Substitutions in an antibody Fv against an SDR family oxidoreductase

The target was an SDR family NAD(P)-dependent oxidoreductase from Alphaproteobacteria, possibly a single domain of it: MKDFSGKIAVVTGGGSGIGRALVQALTSEGCSVAMCDIREADMLETVRIAEKTAVQGVKITTFVADVAQEKETLAFRDHTGEQHETDHVHLLFNNAGIGGGGSMINTP

The starting heavy and light chains, each numbered sequentially: VH: QVQLQQSGTELVMPGASVKMSCKASGYSRSGGPMHWVKQRPGQGLEWIGSIYFGAGIASHNEKFKGKATLTVDESSSTAYMQLSSLTSEDSAVYFCSRPPFRRSAEDYWGQGTSVTVSS VL: DIVLTQSPAILSVSPGERVSFSCRASQNVYKYVHWYQQRTNESPRLIIKYTSELISGIPSRFSGSGSGTDFTLSINSVESEDIADYYCQQVLLRVYTFGGGTKLELK

A model of the two together, with the target as the first chain:
Amino acid sequence: MKDFSGKIAVVTGGGSGIGRALVQALTSEGCSVAMCDIREADMLETVRIAEKTAVQGVKITTFVADVAQEKETLAFRDHTGEQHETDHVHLLFNNAGIGGGGSMINTP
Amino acid sequence: QVQLQQSGTELVMPGASVKMSCKASGYSRSGGPMHWVKQRPGQGLEWIGSIYFGAGIASHNEKFKGKATLTVDESSSTAYMQLSSLTSEDSAVYFCSRPPFRRSAEDYWGQGTSVTVSS
Amino acid sequence: DIVLTQSPAILSVSPGERVSFSCRASQNVYKYVHWYQQRTNESPRLIIKYTSELISGIPSRFSGSGSGTDFTLSINSVESEDIADYYCQQVLLRVYTFGGGTKLELK
Repeated sequence: MKDFSGKIAVVTGGGSGIGRALVQALTSEGCSVAMCDIREADMLETVRIAEKTAVQGVKITTFVADVAQEKETLAFRDHTGEQHETDHVHLLFNNAGIGGGGSMINTP
Repeated sequence: QVQLQQSGTELVMPGASVKMSCKASGYSRSGGPMHWVKQRPGQGLEWIGSIYFGAGIASHNEKFKGKATLTVDESSSTAYMQLSSLTSEDSAVYFCSRPPFRRSAEDYWGQGTSVTVSS
Repeated sequence: DIVLTQSPAILSVSPGERVSFSCRASQNVYKYVHWYQQRTNESPRLIIKYTSELISGIPSRFSGSGSGTDFTLSINSVESEDIADYYCQQVLLRVYTFGGGTKLELK
């Protein structure tokens, strides 16, 4: 595994399942994470879990978005630029899926 | 030199609407955020909501849904807030603000728009 | 919504004294608290982000600390230019709430 310390990752679908596990794992390795999901409460549970093991200085941010909606995805990108003060991210985990013919879930 | 210039003082009747503007100059990023904050005389700050220029998507404090409508004109770098069904509770100074964004490390605030709802 | 309670409402100090501002959150906000300064007849400005990160250009006499539900802004030697209202803000939940503010005055 590459060194994640000081890096910034985006995780779509971070409020449950594999996305939640990715957020916890990345932040425990020193990677800051911007996540999105359709329910804020689910993402706050991921924050609760991940903050227990996150390396000091790591930032975990949430954004309510349905990634099937292009404008919400663009808003999430710009929210990430605000919250993590960055022009780019180092890692993208498109867990909620982007694919031909609609919503698909990709898993790393 | 980044500046946020807000529209002027509004004296309005109860039940009316008012639309105020916040024009960003010296700062021309598409997709950047604009936040709106209310401050009643002699009182603290209250977050109304935010909007992103590129997406046109707003996020509101639940208290202000139905009261405040946020829009943007990306081509003129201008954000707008319309307040509807005005009451005396809406008499306040309203600030626009750009928080730190991407490589810009400072926040920026407009000078405030004063709204007075007369009876 | 997360409620932030600032205390006291007013702090009266002499120049050179150390002062601390308290902010208490109604639920755990981890480190996700910002602090703002607002001088009389001016707009607010961000002075500290994420509990303890001092904004460029803000004097080093300002500092922030805390976590969870209890946060502190400190000025280690108050100067007359520091006379202002101070607000904390939580930035964990989408409704970004502010505390009620604490006014700093000189005796």

Nothing here was measured in a laboratory, and both the structures and the effects on binding are computational predictions.

Round 1. We began with heavy P33->S in CDR-H1 and heavy P100->F in CDR-H3. P33 rested against target E82, while P100 only grazed target E82 and E85. The thing to know about this pair is that it was predicted to strengthen the interaction, and it became the reference. S33 hydrogen-bonded to E82 through backbone and side chain, F100 packed on E85, and heavy G32 gained a backbone hydrogen bond to target D78. Serine offers an amide hydrogen and a hydroxyl that proline lacks, which plausibly suited this acidic helix, though the two substitutions shared the credit.

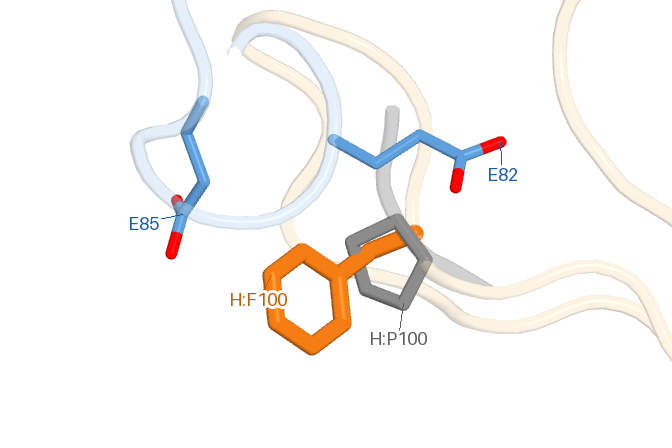
Heavy P100->F beside target E82 and E85, with the old side chain gray, the new one orange and target residues blue. Throughout, dashed lines are the polar contacts of just the one model drawn; only those that persist from model to model count as bonds in the text.

Round 2. Next came heavy F100->L and light Y32->E. F100 lay against target E85, and Y32, in CDR-L1, packed on target E51 and hydrogen-bonded to both E51 and the backbone of target I60. Edited this way, the binder was expected to bind far less strongly than the reference. No reliable pose emerged. A glutamate facing E51 could have been repelled, but the leucine may also have contributed.

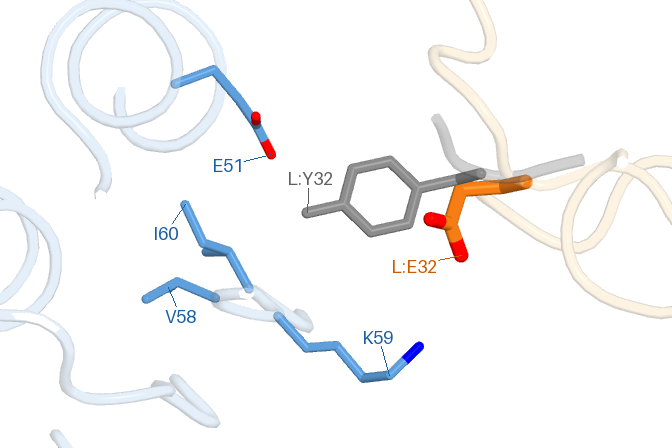
Light Y32->E with target E51, V58, K59 and I60.

Round 3. Heavy F100->H was paired with heavy S104->V, replacing the ring on target E85 and a serine that only brushed it. This binder came out as a comparable predicted hit, and the reference stayed. H100 still packed on E85 and added a hydrogen bond, while V104 made no lasting contact. Histidine apparently could stand in for phenylalanine, although the extra bond brought the pair no net gain.

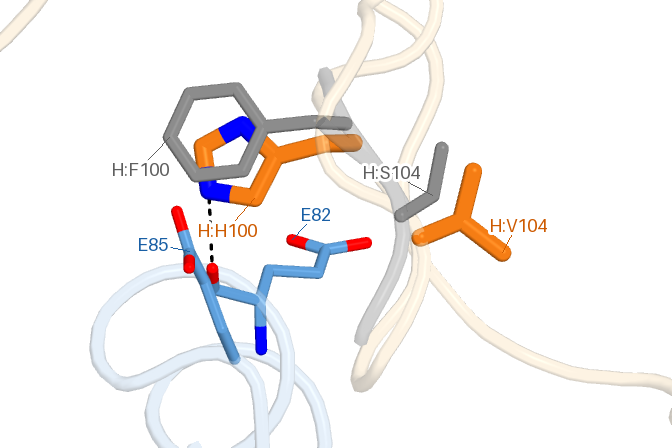
Heavy F100->H and S104->V near target E82 and E85.

Round 4. Heavy I57->E came with heavy F100->Y. I57, in CDR-H2, had packed on target K71 and E72, and F100 on target E85. The point about this pair is that it greatly weakened the modelled interaction, so it was dropped. E57 formed a salt bridge with target R77, Y100 only skimmed target E82, and the bond from heavy G32 to target D78 disappeared. The binder seems to have shifted, giving up more than the salt bridge repaid.

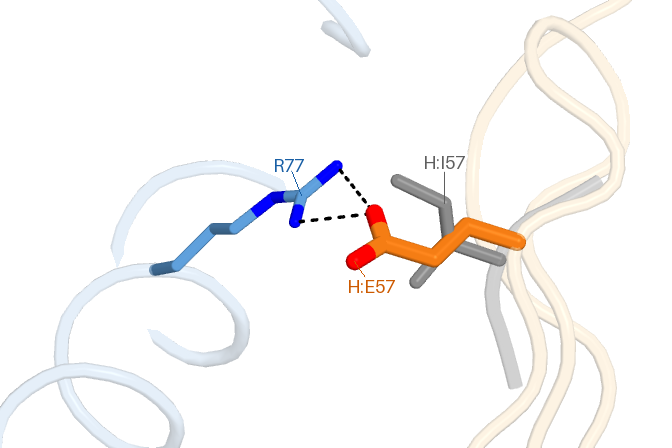
Heavy I57->E and target R77, with the old binder laid onto the new pose.

Round 5. The substitutions were heavy G31->S, at a residue just reaching target D78, and light L93->G, at a CDR-L3 residue packed on target L44. With these, the binder was predicted to bind about as strongly, and the reference was unchanged. S31 remained marginal and G93 left L44, while light R94 gained a salt bridge with target E40. The leucine looked dispensable, perhaps because its neighbor compensated.

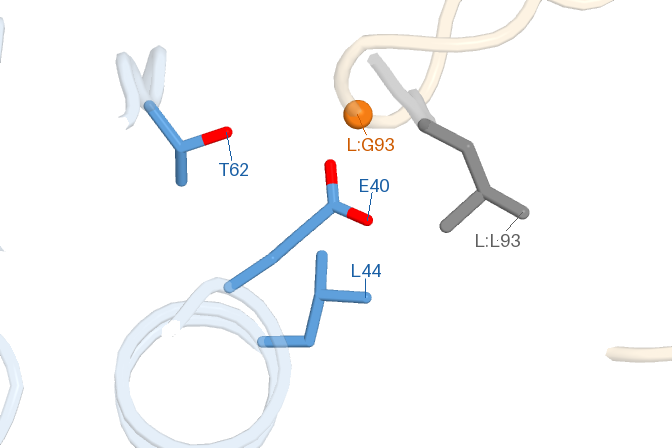
Light L93->G with target E40, L44 and T62.

Round 6. Light Y32->N changed only the tyrosine that linked target E51 and I60. The result was a much weaker predicted hit than the reference. N32 held no steady contact, and neighboring light K31 lost its salt bridge to E51 and its hydrogen bond to the backbone of target V58. Asparagine can form hydrogen bonds, but it was probably too short to make them here.

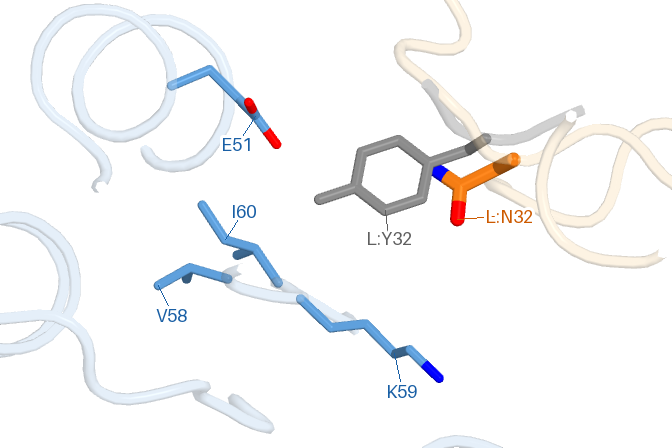
Light Y32->N with target E51, V58, K59 and I60.

Round 7. Light L92->T replaced a CDR-L3 leucine that sat against target L44. What mattered was that it sharply weakened the computed interaction, and it was not kept. T92 only grazed target T62, and light R94 lost its backbone hydrogen bond to target E40. The smaller, more polar threonine likely could not reproduce a leucine-to-leucine contact that steadied the loop.

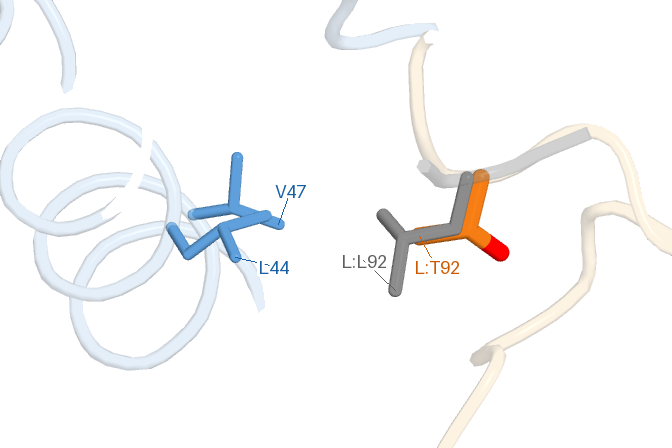
Light L92->T beside target L44 and V47.

Round 8. With light Y32->K, we returned to the tyrosine on target E51 and I60. So edited, the binder was expected to bind far less strongly than the reference. K32 kept the hydrogen bond to the I60 backbone but did not engage E51, and light K31 lost its salt bridge there. Length and a complementary charge were apparently no replacement for the ring and its hydroxyl.

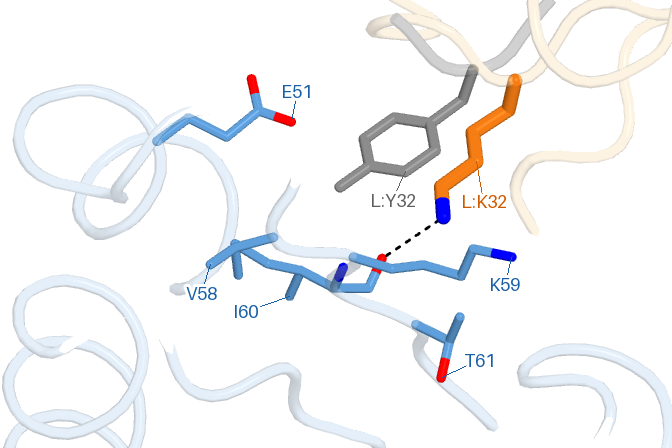
Light Y32->K with target E51, V58, K59, I60 and T61.

Round 9. Light Y32->L put a leucine where tyrosine had met target E51 and I60. This made a far weaker predicted hit, and the reference stood. L32 hardly reached I60, and light K31 let go of both E51 and target V58. A hydrophobic side chain alone seemed insufficient, and leucine has no polar group to supply the tyrosine's hydrogen bonds.

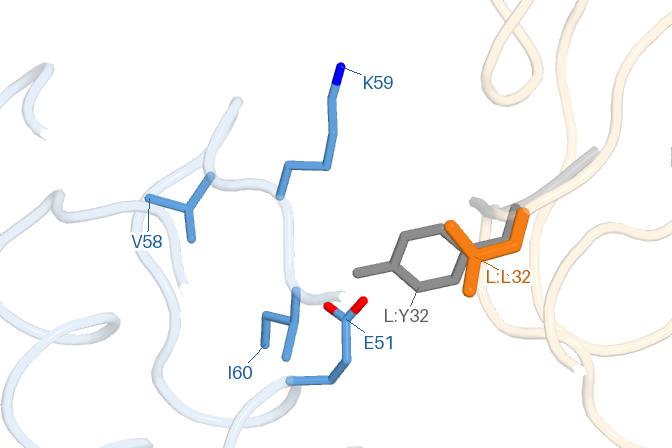
Light Y32->L with target E51, V58, K59 and I60.

Round 10. Heavy Y52->Q was combined with heavy R103->I. Y52, in CDR-H2, packed on target F63, A75, D78 and H79 and hydrogen-bonded to H79, whereas R103 only brushed target E85. The thing to know is that the pair was predicted to weaken the interaction severely, so we left it behind. The complex could not be placed with confidence. The tyrosine's broad footprint made it the likelier cause, though this round could not separate the two.

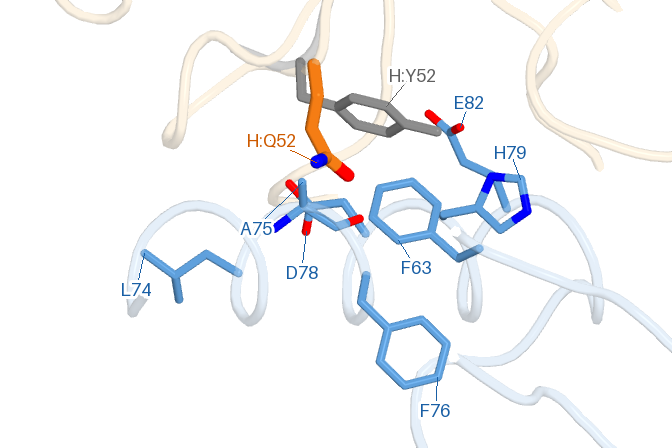
Heavy Y52->Q laid onto the earlier design's pose, with target F63, A75, D78, H79 and E82.

Round 11. Light Y32->I tried a branched side chain in place of the tyrosine bound to target E51 and I60. With it, the binder was expected to bind much less strongly than the reference. There was no trustworthy pose to inspect. Together with the other replacements, this suggested that the site needed a flat ring and a hydrogen-bonding tip together.

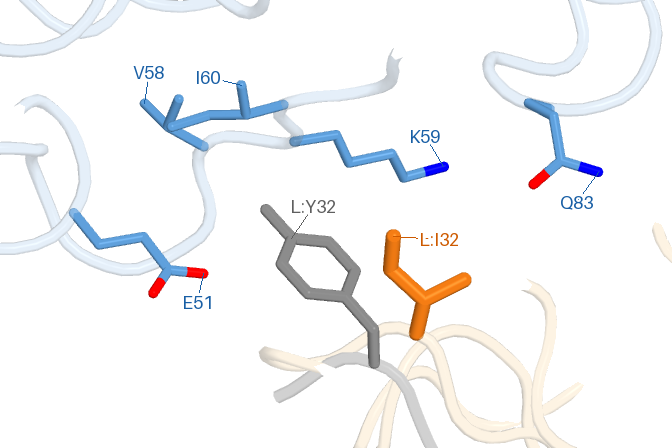
Light Y32->I with target E51, V58, K59, I60 and Q83.

Round 12. Heavy Y52->Q now came alone, removing the ring that lay across target F63, A75, D78 and H79. It gave a far weaker predicted hit and was set aside. Again no pose was dependable, so this substitution was enough to do the damage without heavy R103->I. Glutamine can hydrogen-bond, but it presumably could not fill the space between the target's helix and strand.

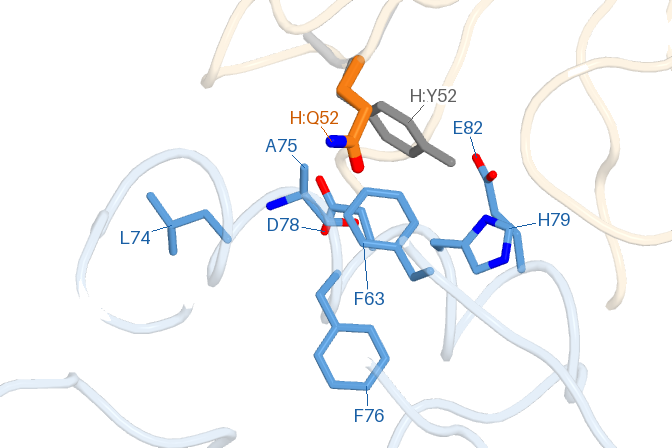
Heavy Y52->Q laid onto the earlier design's pose, among target F63, L74, A75, F76, D78, H79 and E82.

Round 13. Heavy I57->K came with heavy R102->Y. I57 had rested on target K71 and E72, and R102 on target D87. The upshot was a weaker modelled interaction, and the reference held. K57 packed on target F63, E72 and A75 and formed a salt bridge with E72, while Y102 lay against target E85. These contacts did not explain the decline, although losing an arginine beside an acidic loop may have mattered.

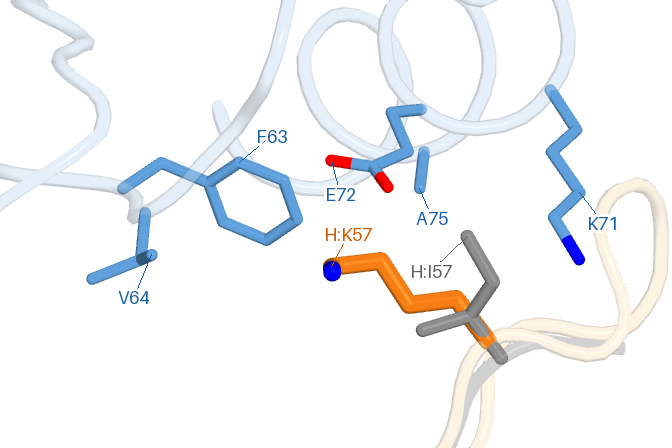
Heavy I57->K with target F63, V64, K71, E72 and A75.

Round 14. Heavy Y52->W and light Y32->K changed both the tyrosine at target H79 and the one at target E51. Carrying these, the binder was predicted to bind far less strongly than the reference. It found no convincing pose. Since the lysine had already done badly alone, we learned little about tryptophan beyond its failure to rescue the design.

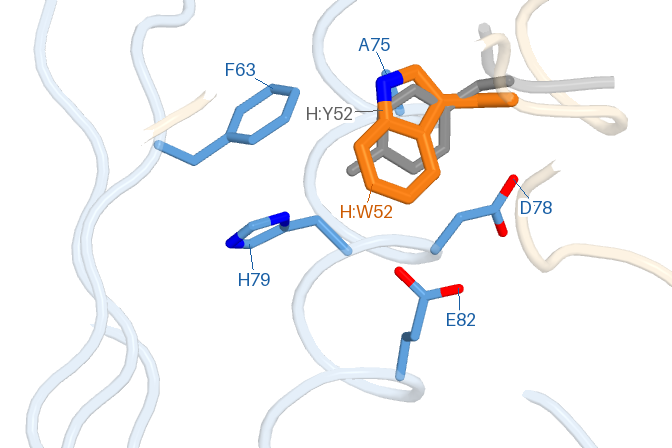
Heavy Y52->W with target F63, A75, D78, H79 and E82.

Round 15. Heavy F100->N and light K49->S both concerned target E85, on which F100 packed and with which the framework residue K49 formed a salt bridge. This was a much weaker predicted hit, and it went no further. Neither new residue held a contact. Heavy R102 and R103 moved onto E85, but heavy P99 left target E82 and heavy G32 left target D78. Removing the ring and the countercharge together probably unseated CDR-H3.

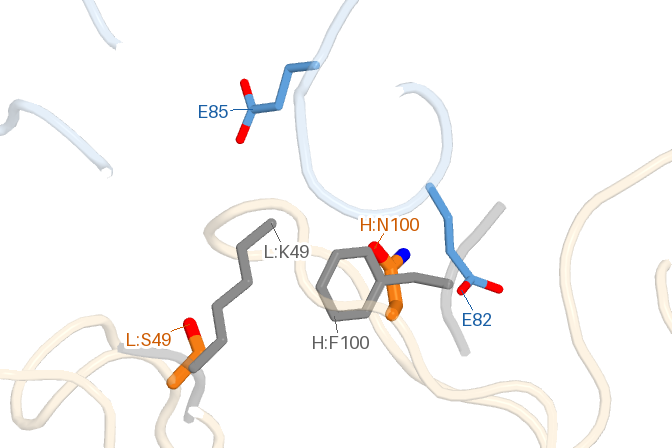
Heavy F100->N and light K49->S near target E82 and E85.

Round 16. Heavy F101->S and heavy D107->G altered CDR-H3 residues that had no steady target contact in the reference. The thing to know here is that the pair strengthened the predicted interaction, and it became the new reference. S101 only skimmed target E82 and E85, and G107 stayed out of contact. Elsewhere, heavy R102 packed on E85, and light K31 and E53 regained target K59, by packing and a salt bridge respectively. The benefit was probably indirect, perhaps from a better-settled loop or less negative charge facing an acidic surface.

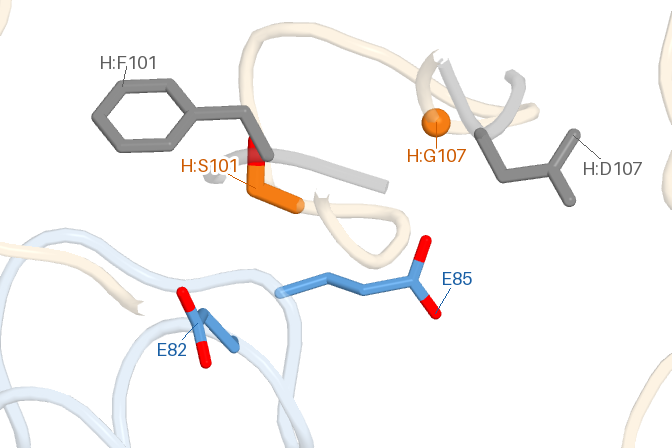
Heavy F101->S and D107->G with target E82 and E85.

Round 17. Heavy S33->G removed the side chain of the serine hydrogen-bonded to target E82. Edited so, the binder was expected to bind less strongly, and serine stayed. G33 kept the backbone bond but lost the side-chain one, and light Y50 lost a hydrogen bond to target Q83. This suggested that the hydroxyl itself contributed, although glycine's flexibility could also have played a part.

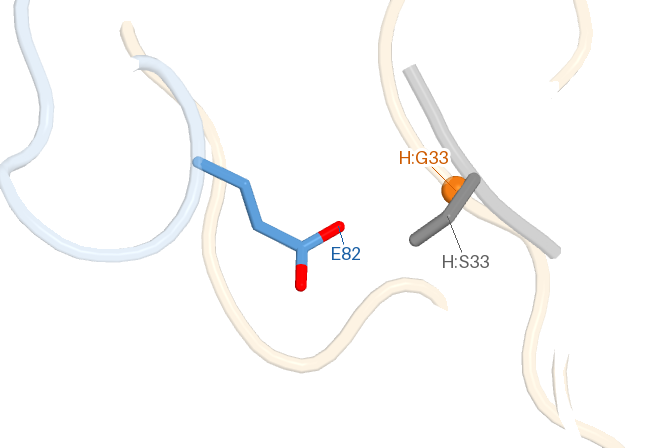
Heavy S33->G beside target E82.

Round 18. Light L93->T replaced a leucine that now packed on target E40 and L44. The binder with threonine was a stronger predicted hit and became the reference. T93 only brushed those same residues, so the contacts did not account for the gain. As the earlier glycine had suggested, this position did not seem to need a large hydrophobic side chain.

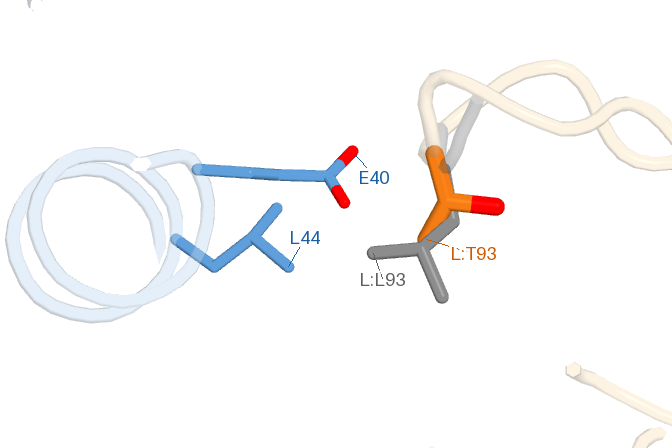
Light L93->T with target E40 and L44.

The best design overall carried heavy P33->S, P100->F, F101->S and D107->G, plus light L93->T. It was predicted to bind far better than the start, with a confidently modelled interface. Its sequences were: VH: QVQLQQSGTELVMPGASVKMSCKASGYSRSGGSMHWVKQRPGQGLEWIGSIYFGAGIASHNEKFKGKATLTVDESSSTAYMQLSSLTSEDSAVYFCSRPFSRRSAEGYWGQGTSVTVSS VL: DIVLTQSPAILSVSPGERVSFSCRASQNVYKYVHWYQQRTNESPRLIIKYTSELISGIPSRFSGSGSGTDFTLSINSVESEDIADYYCQQVLTRVYTFGGGTKLELK

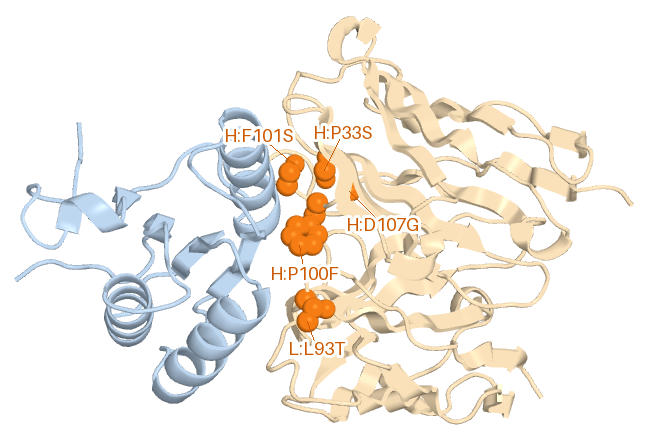
The whole final complex, with the target pale blue, the binder pale orange and the side chains that differ from the start as orange spheres.

So what did this target want? The predictions favored two tyrosine anchors, heavy Y52 against target F63, A75, D78 and H79, and light Y32 between target E51 and the I60 backbone, with light K31 alongside. They also favored a leucine at light 92 for target L44 and a small hydrogen-bond donor, serine, at heavy 33 for target E82. At target E85, the best models kept phenylalanine or histidine at heavy 100 and the positive charge of light K49, though these were never tested singly. Smaller residues suited light 93 and, as a pair, heavy 101 and 107.

The predictions argued against replacing either tyrosine, swapping light L92 for threonine, or stripping E85 of both its ring and its countercharge. Charged residues at heavy 57 also fared worse, though only in combinations, and there a new salt bridge was no guarantee of better predicted binding.